User: Two sequences to start.
Target, a recombinase domain-containing protein from Flavobacterium: MINAALKKKIVTTLGKQYSGKIIEYLNKNGVYNQKGEPYSASSIQNIVGGRKNETVESHILNLLASEQKRLKLLKIKKSKIIKNK
Starting binder, a 92-residue minibinder: GMKPELEALLKKAASIKISQVDDLADEVAEVFLKEYSKEEIEAFDANLEENANEIMEKYGLSDDGEFDRVFNVANNGAMWALVEIDEEEAAQ

In silico complex, binder last:
Amino acid sequence: MINAALKKKIVTTLGKQYSGKIIEYLNKNGVYNQKGEPYSASSIQNIVGGRKNETVESHILNLLASEQKRLKLLKIKKSKIIKNK
Amino acid sequence: GMKPELEALLKKAASIKISQVDDLADEVAEVFLKEYSKEEIEAFDANLEENANEIMEKYGLSDDGEFDRVFNVANNGAMWALVEIDEEEAAQ
């Protein structure tokens, strides 16, 4: 289950539009609901709010790790540009 | 209990369109930041389903769509408020 600390990481990493980003990532990875359809925004928000879904939670963690790495590299690039060499 | 301004916003959540969830959640976050301590927001978030059900029962609501909107507005509002508090603390 997603706890309060992970909820905050989802928002700080993905932004307020986190459900759309999570749905896109799940679709790219072939992860669908029990009916074989894409997850709805409401369902993702319920899971982030605490509804149990270990499969979706696992993919959210992978997405967060990937995004945090990307954001860190972008920060390094900006720092080099600002140094005015 | 739930403070009147928060309760009114969550009751309103039951009747909005899905496209309006984020705007209403912003209003909920503002009420949390003005009227609740960090610890109170954390307690609300820890009992999110119970708090959403309280709204449903009080106003005679039973539809799954109405519950989802109340729950999602409450969840997003609390989460955004807590993130803002943490960011303000980190900046000091």
Where does the binder sit, and how far can the answers be trusted?

Expert: Helices 2, 3 and 4 of the binder face a lysine-rich helical surface of the target. Binder D26, D45 and D86 form salt bridges with target K16, K7 and K8. Binder F71, M79, W80 and V83 supply the greasy contacts, over target residues such as V11, Y18, V48 and G49. Binder D22, D68, N72, N75 and N76 add H-bonds. Structures and binding changes alike are computed, and no experiment has confirmed them.

User: Is V21T+W80Y an upgrade? V21, on helix 2, has only marginal contact with target Q45; W80, on helix 4, rests against target V11 and K16.

Expert: No, a large predicted downgrade, so the start remains the current lead. The model finds no reliable placement for the mutant, so its new contacts can't be read. Both substitutions add polarity, which may weaken greasy packing, but the pair can't be split here.

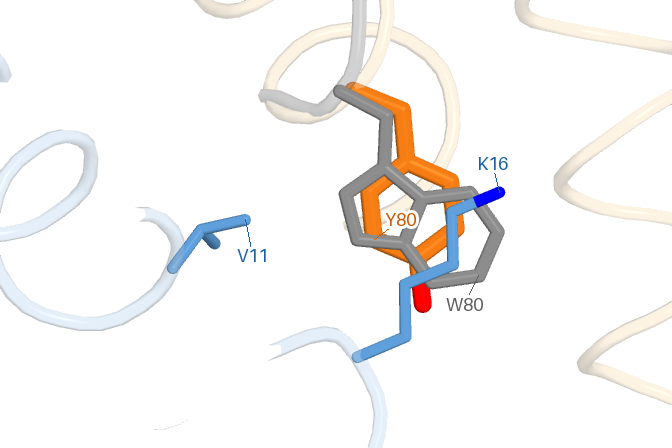
Close-up of W80Y near target V11 and K16, with the old side chain gray, the new one orange and the target's residues blue. Dashes in these pictures mark polar contacts in a single prediction; a bond that most other predictions lack is treated as absent in the text.

User: I'm planning to introduce D22N+F71L. What happens to binding? D22, on helix 2, H-bonds to target Q17, and F71, on helix 4, sits against target N46 and G49.

Expert: Binding is predicted to decrease, plainly though not drastically, and the current lead stays. Again the modelled pose is too uncertain to show new contacts. Leucine lacks phenylalanine's flat aromatic ring, a possible cost beside G49, but D22N changes too, so neither substitution can be blamed alone.

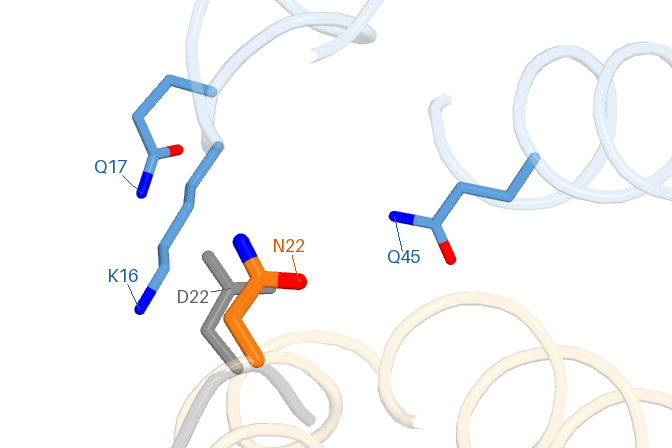
Close-up of D22N, with target K16, Q17 and Q45.

User: Characterise the effect of D22Y alone on binding to the target. The starting D22 has just that H-bond to target Q17.

Expert: Favourable: predicted binding improves by a large margin, and this mutant becomes the current lead. Y22 now lies against target Q17 and H-bonds to target S19 and Q45. Elsewhere, binder N72 gains H-bonds to target N46 and to the backbone of S42 and N46. Tyrosine probably suits this polar patch because it offers both a broad ring and a hydroxyl.

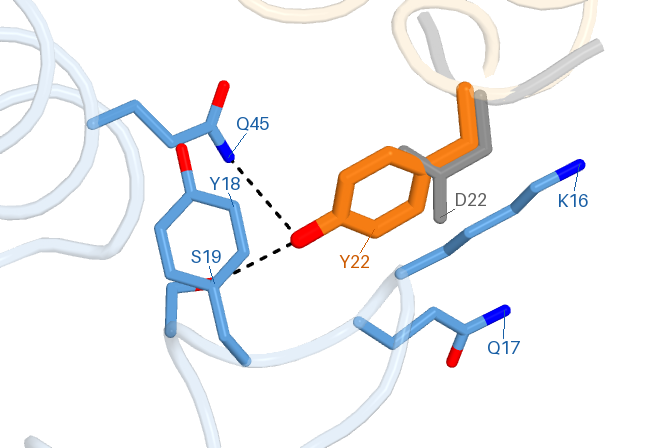
Close-up of D22Y, with target K16, Q17, Y18, S19 and Q45.

User: Does V73T+W80Y make this binder stickier to the target? V73, on helix 4, has no steady target contact, while W80 still covers target V11 and K16.

Expert: No, much less sticky by prediction, and the D22Y mutant is kept. No dependable pose emerges, so the contacts don't explain the drop. V73T puts a polar group in place of a greasy one and may disturb the binder itself, but this mutant doesn't separate it from W80Y.

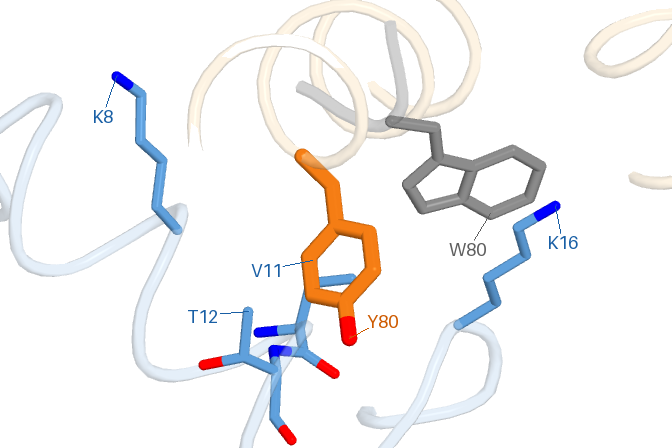
Close-up of W80Y laid onto the earlier design's pose, with target K8, V11, T12 and K16.

User: Is D26E+E35Q an upgrade? D26, on helix 2, makes a salt bridge with target K16; E35, on the same helix, has no steady target contact.

Expert: No, more of a sidegrade: predicted binding is about the same, and the current lead stays. E26 keeps only a slight contact with target K16, Q35 still has none, and binder Y22 gains packing against target Q45. Glutamate keeps the negative charge, which may be why little is lost.

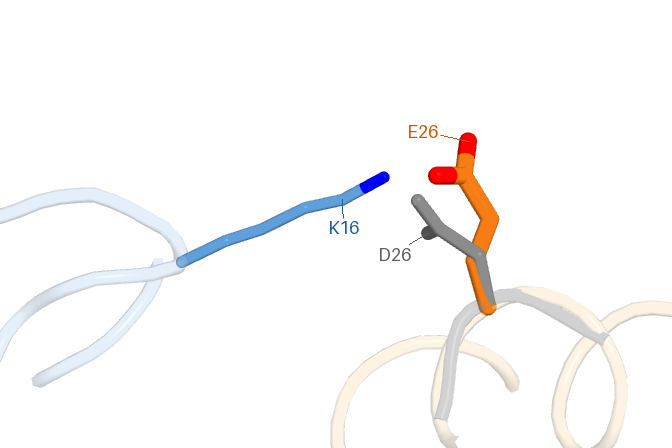
Close-up of D26E beside target K16.

User: I'm planning to introduce D26F+E87F. What happens to binding? D26 holds that salt bridge to target K16, and E87, on helix 4, only grazes target T12.

Expert: Binding is predicted to decrease sharply, so the lead is unchanged. The mutant's pose is unreliable, leaving no new contacts to describe. Phenylalanine can't form a salt bridge with K16, a likely part of the loss, though E87F's share is unknown.

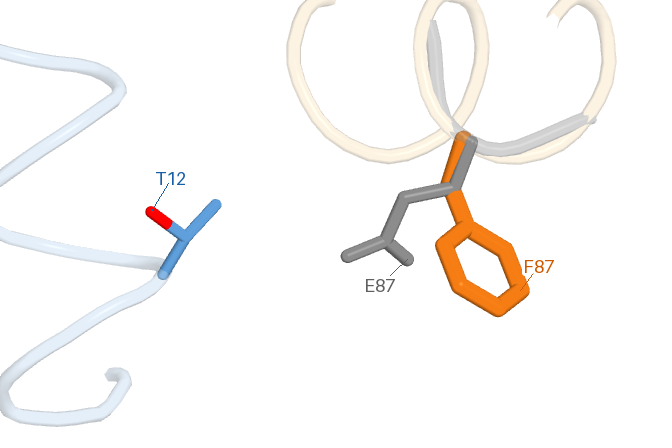
Close-up of E87F laid onto the earlier design's pose, near target T12.

User: Characterise the effect of W80Y by itself on binding to the target. W80 lies against target V11 and K16.

Expert: Neutral: predicted binding is essentially unaltered, and W80 stays in the current lead. Y80 keeps both contacts and adds an H-bond to the backbone of target K16. Binder D68 gains an H-bond to target S42, but N72 loses its H-bonds to N46 and to the backbone of S42 and N46. These gains and losses may roughly cancel. Since W80Y alone is tolerated in this same lead, the collapse of V73T+W80Y points to V73T, or to the two together.

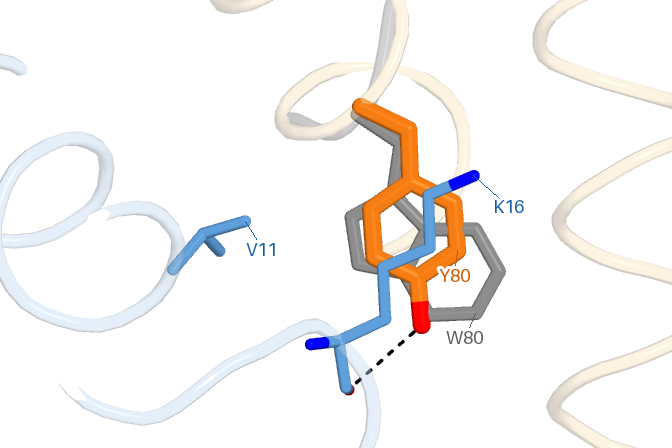
Close-up of W80Y, with target V11 and K16.

User: Does I18D+Q20E make this binder stickier to the target? Both residues are on helix 2, and neither has a steady target contact.

Expert: Yes, stickier by prediction, and this mutant becomes the current lead, carrying D22Y, I18D and Q20E. Neither new side chain touches the target steadily, so direct contacts don't explain the gain. Both substitutions add negative charge, which may favor a lysine-rich target from a distance. Their separate contributions are unknown.

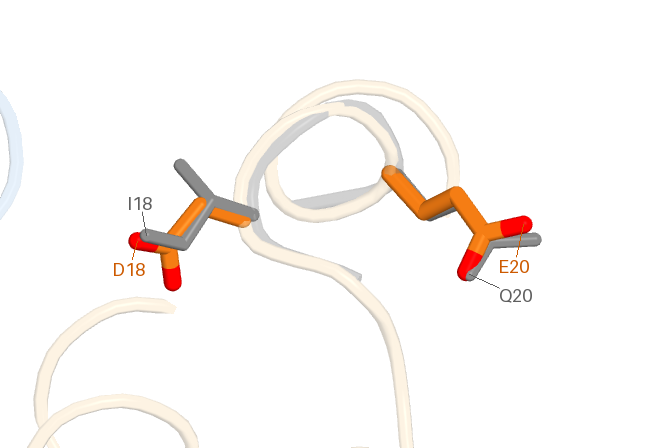
Close-up of I18D and Q20E, with no target residue close enough to be drawn.

User: Is W80D an upgrade? W80 is still the tryptophan resting on target V11 and K16.

Expert: No, a large predicted downgrade; the current lead stays. D80 still lies against target K16 but loses V11, and binder M79 loses its contact with target Y18. A small, charged side chain is a poor partner for greasy V11, and being near a lysine apparently doesn't make up for that.

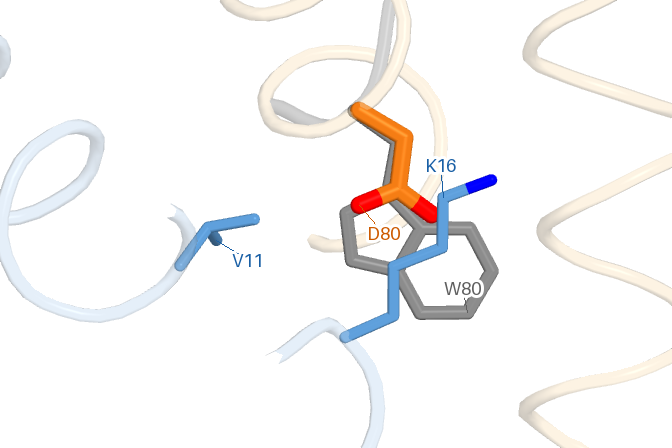
Close-up of W80D, with target V11 and K16.

User: I'm planning to introduce F71T+V83W. What happens to binding? F71 sits against target N46 and G49; V83, also on helix 4, touches target K8, V11 and T12.

Expert: Binding is predicted to decrease by a wide margin, and the lead is kept. T71 retains only a faint contact with target N46, and W83 keeps V11 but not K8 or T12. Binder N72 gains an H-bond to target Q45, evidently not enough to compensate. Threonine offers less greasy surface than phenylalanine, and tryptophan may be too bulky at 83, but the two effects are tangled.

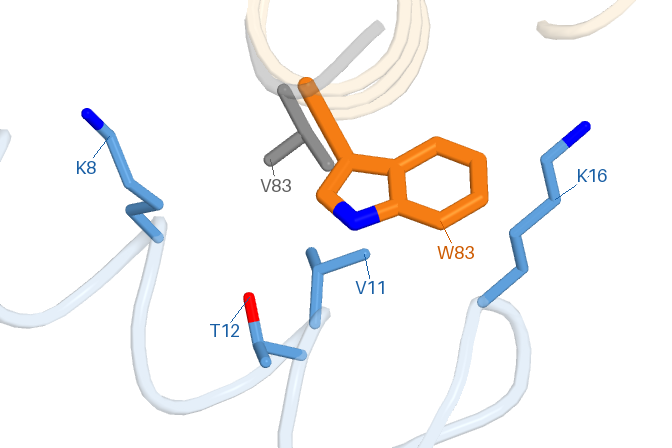
Close-up of V83W, with target K8, V11, T12 and K16.

User: Characterise the effect of W80Y+L82N on binding to the target. W80 covers target V11 and K16, and L82, on helix 4, has a marginal contact with target K8.

Expert: Favourable: binding is predicted to improve, and both substitutions join the current lead. Y80 keeps V11 and K16 and H-bonds to the backbone of K16. N82 still has only slight contact with K8, while binder Y22 gains packing against target K16. W80Y alone was neutral before I18D+Q20E were added, so L82N may matter, perhaps by putting a polar residue at the edge of the interface. It was not tested alone.

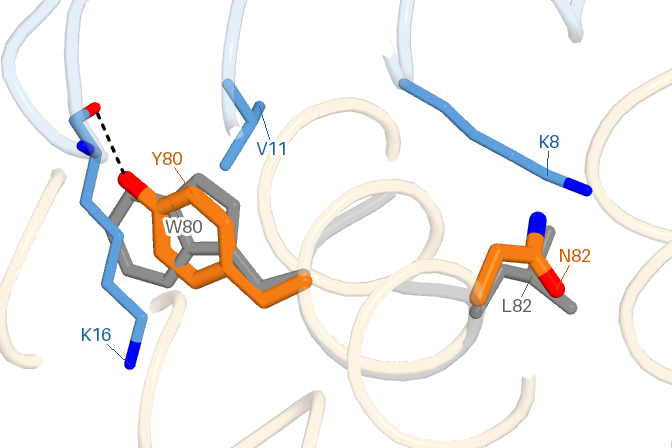
Close-up of W80Y and L82N, with target K8, V11 and K16.

User: Does M79W make this binder stickier to the target? M79, on helix 4, nestles among target K7, V11, Y18 and V48.

Expert: No, far less sticky by prediction, and the lead stands. The model can't place this mutant reliably, so no replacement contacts can be named. As the only substitution, M79W does carry the blame: tryptophan is bulkier and more rigid than methionine, and probably fits poorly among those four residues.

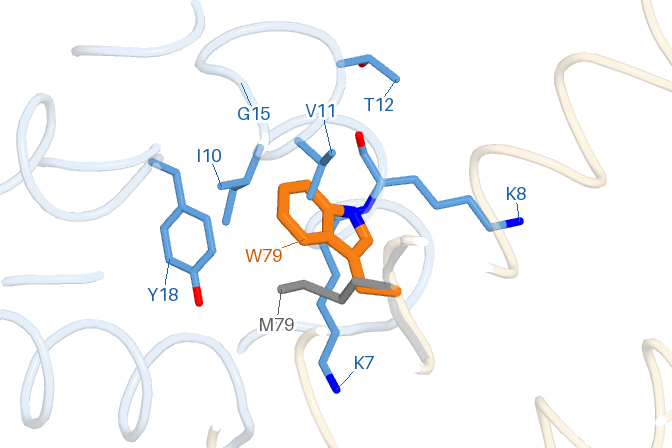
Close-up of M79W laid onto the earlier design's pose, with target K7, V11 and Y18 among the residues drawn.

User: Is D45Y+N72R an upgrade? D45, on helix 3, makes a salt bridge with target K7. N72, on helix 4, H-bonds to the side chains and backbone of target S42 and N46 and lies against Q45.

Expert: No, a large predicted downgrade, so the current lead remains. Y45 still packs against target K7, but without the salt bridge. R72 contacts S42 and Q45 and H-bonds to Q45, but N72's H-bonds to S42 and N46 are gone. New H-bonds from binder D68 to S42 and N46, and from N76 to Q45, don't rescue it. Swapping acid for a neutral ring opposite a lysine probably hurts, though N72R may cost as much.

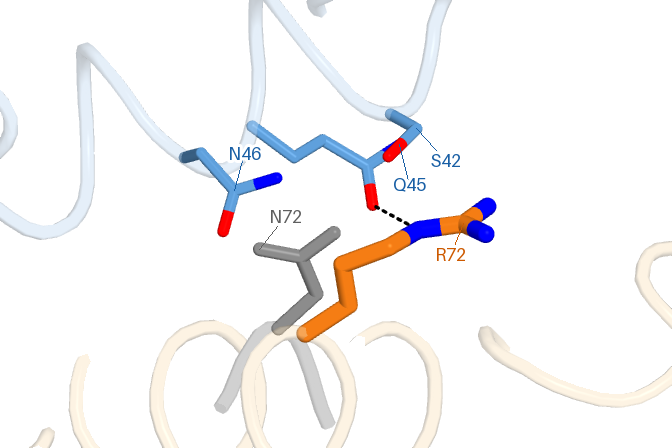
Close-up of N72R, with target S42, Q45 and N46.

User: I'm planning to introduce K34E+V83A. What happens to binding? K34, on helix 2, has no steady target contact, and V83 touches target K8, V11 and T12.

Expert: Binding is predicted to decrease greatly; the lead is unchanged. E34 still makes no steady contact. A83 reaches only V11, though binder N82 now packs against K8. Alanine is smaller than valine and likely covers too little, but K34E can't be excluded as a contributor.

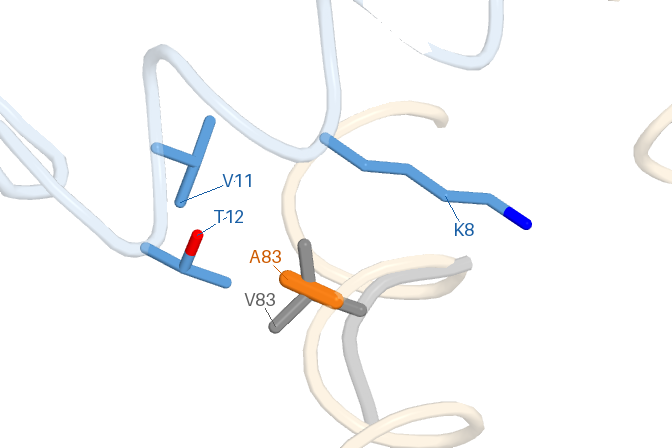
Close-up of V83A, with target K8, V11 and T12.

User: Characterise the effect of M79Q+Y80K on binding to the target. M79 sits among target K7, V11, Y18 and V48; Y80 covers V11 and K16 and H-bonds to the backbone of K16.

Expert: Unfavourable: predicted binding suffers badly, and the current lead stays. The pose is too uncertain to show what Q79 or K80 touches. Both substitutions replace largely greasy side chains with polar ones, and K80 also brings positive charge towards K16. Which does more harm is unresolved.

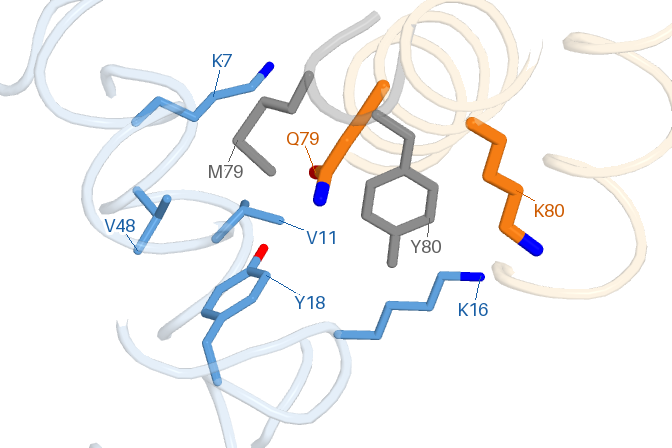
Close-up of M79Q and Y80K, with target K7, V11, K16, Y18 and V48.

User: Does D68L+F71L make this binder stickier to the target? D68, on helix 4, makes a salt bridge with target R51, and F71 sits against target N46 and G49.

Expert: No, much less sticky by prediction, and the lead is kept. No trustworthy pose shows what the leucines do. L68 can't form a salt bridge with R51, a probable cost. F71L also accompanied a loss alongside D22N, but it has never been tested alone.

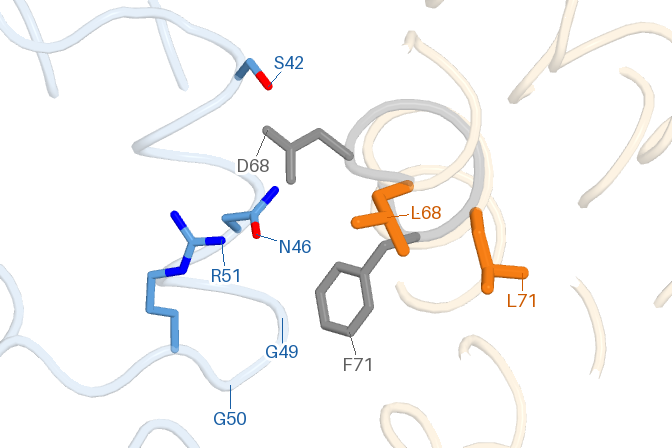
Close-up of D68L and F71L laid onto the earlier design's pose, with target N46, G49 and R51 among the residues drawn.

User: Which design comes out best, and what does this target want from a binder?

Expert: The best is the mutant carrying I18D, Q20E, D22Y, W80Y and L82N, predicted to bind far better than the start.
Final binder: GMKPELEALLKKAASIKDSEVYDLADEVAEVFLKEYSKEEIEAFDANLEENANEIMEKYGLSDDGEFDRVFNVANNGAMYANVEIDEEEAAQ

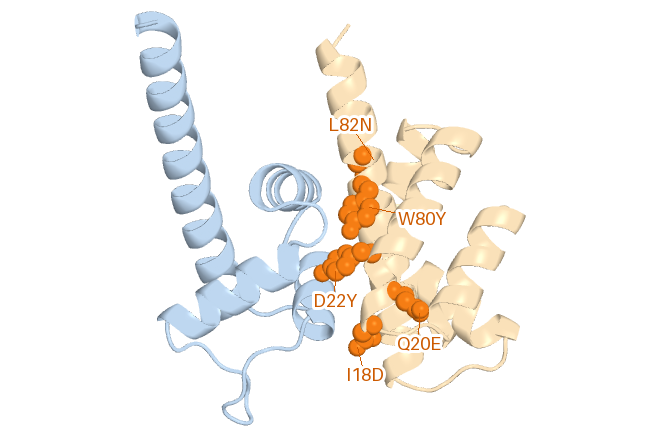
The whole final complex, target pale blue and binder pale orange, with the side chains that differ from the start as orange spheres.

User: And the lessons, position by position?

Expert: The clearest is at 22, where the predictions favor tyrosine over aspartate, reaching target Q17, S19 and Q45. Helix 4 carries the greasy core. Position 79 favors methionine, since tryptophan alone fails there. Position 80 favors an aromatic: tryptophan and tyrosine rank alike when swapped alone, while aspartate fails. F71 and V83 look worth keeping, but every change there came with another substitution.

Around that core, the predictions favor acids facing the target's basic residues: D26 to K16, D45 to K7, D68 to R51 and D86 to K8. Glutamate at 26 was tolerated alongside E35Q; losing the acid at 26, 45 or 68 always came with a large predicted drop, but never as a lone substitution. D86 was not varied. N72, N75 and N76 supply H-bonds to the target; only N72 was changed, and only together with D45.

Away from direct contact, I18D+Q20E helped as a pair, so added negative charge may be useful there. What to avoid, on these predictions, is charge at 80, extra bulk at 79 and, more tentatively, trimming the side chains at 71 and 83 or removing the acids that face lysine and arginine.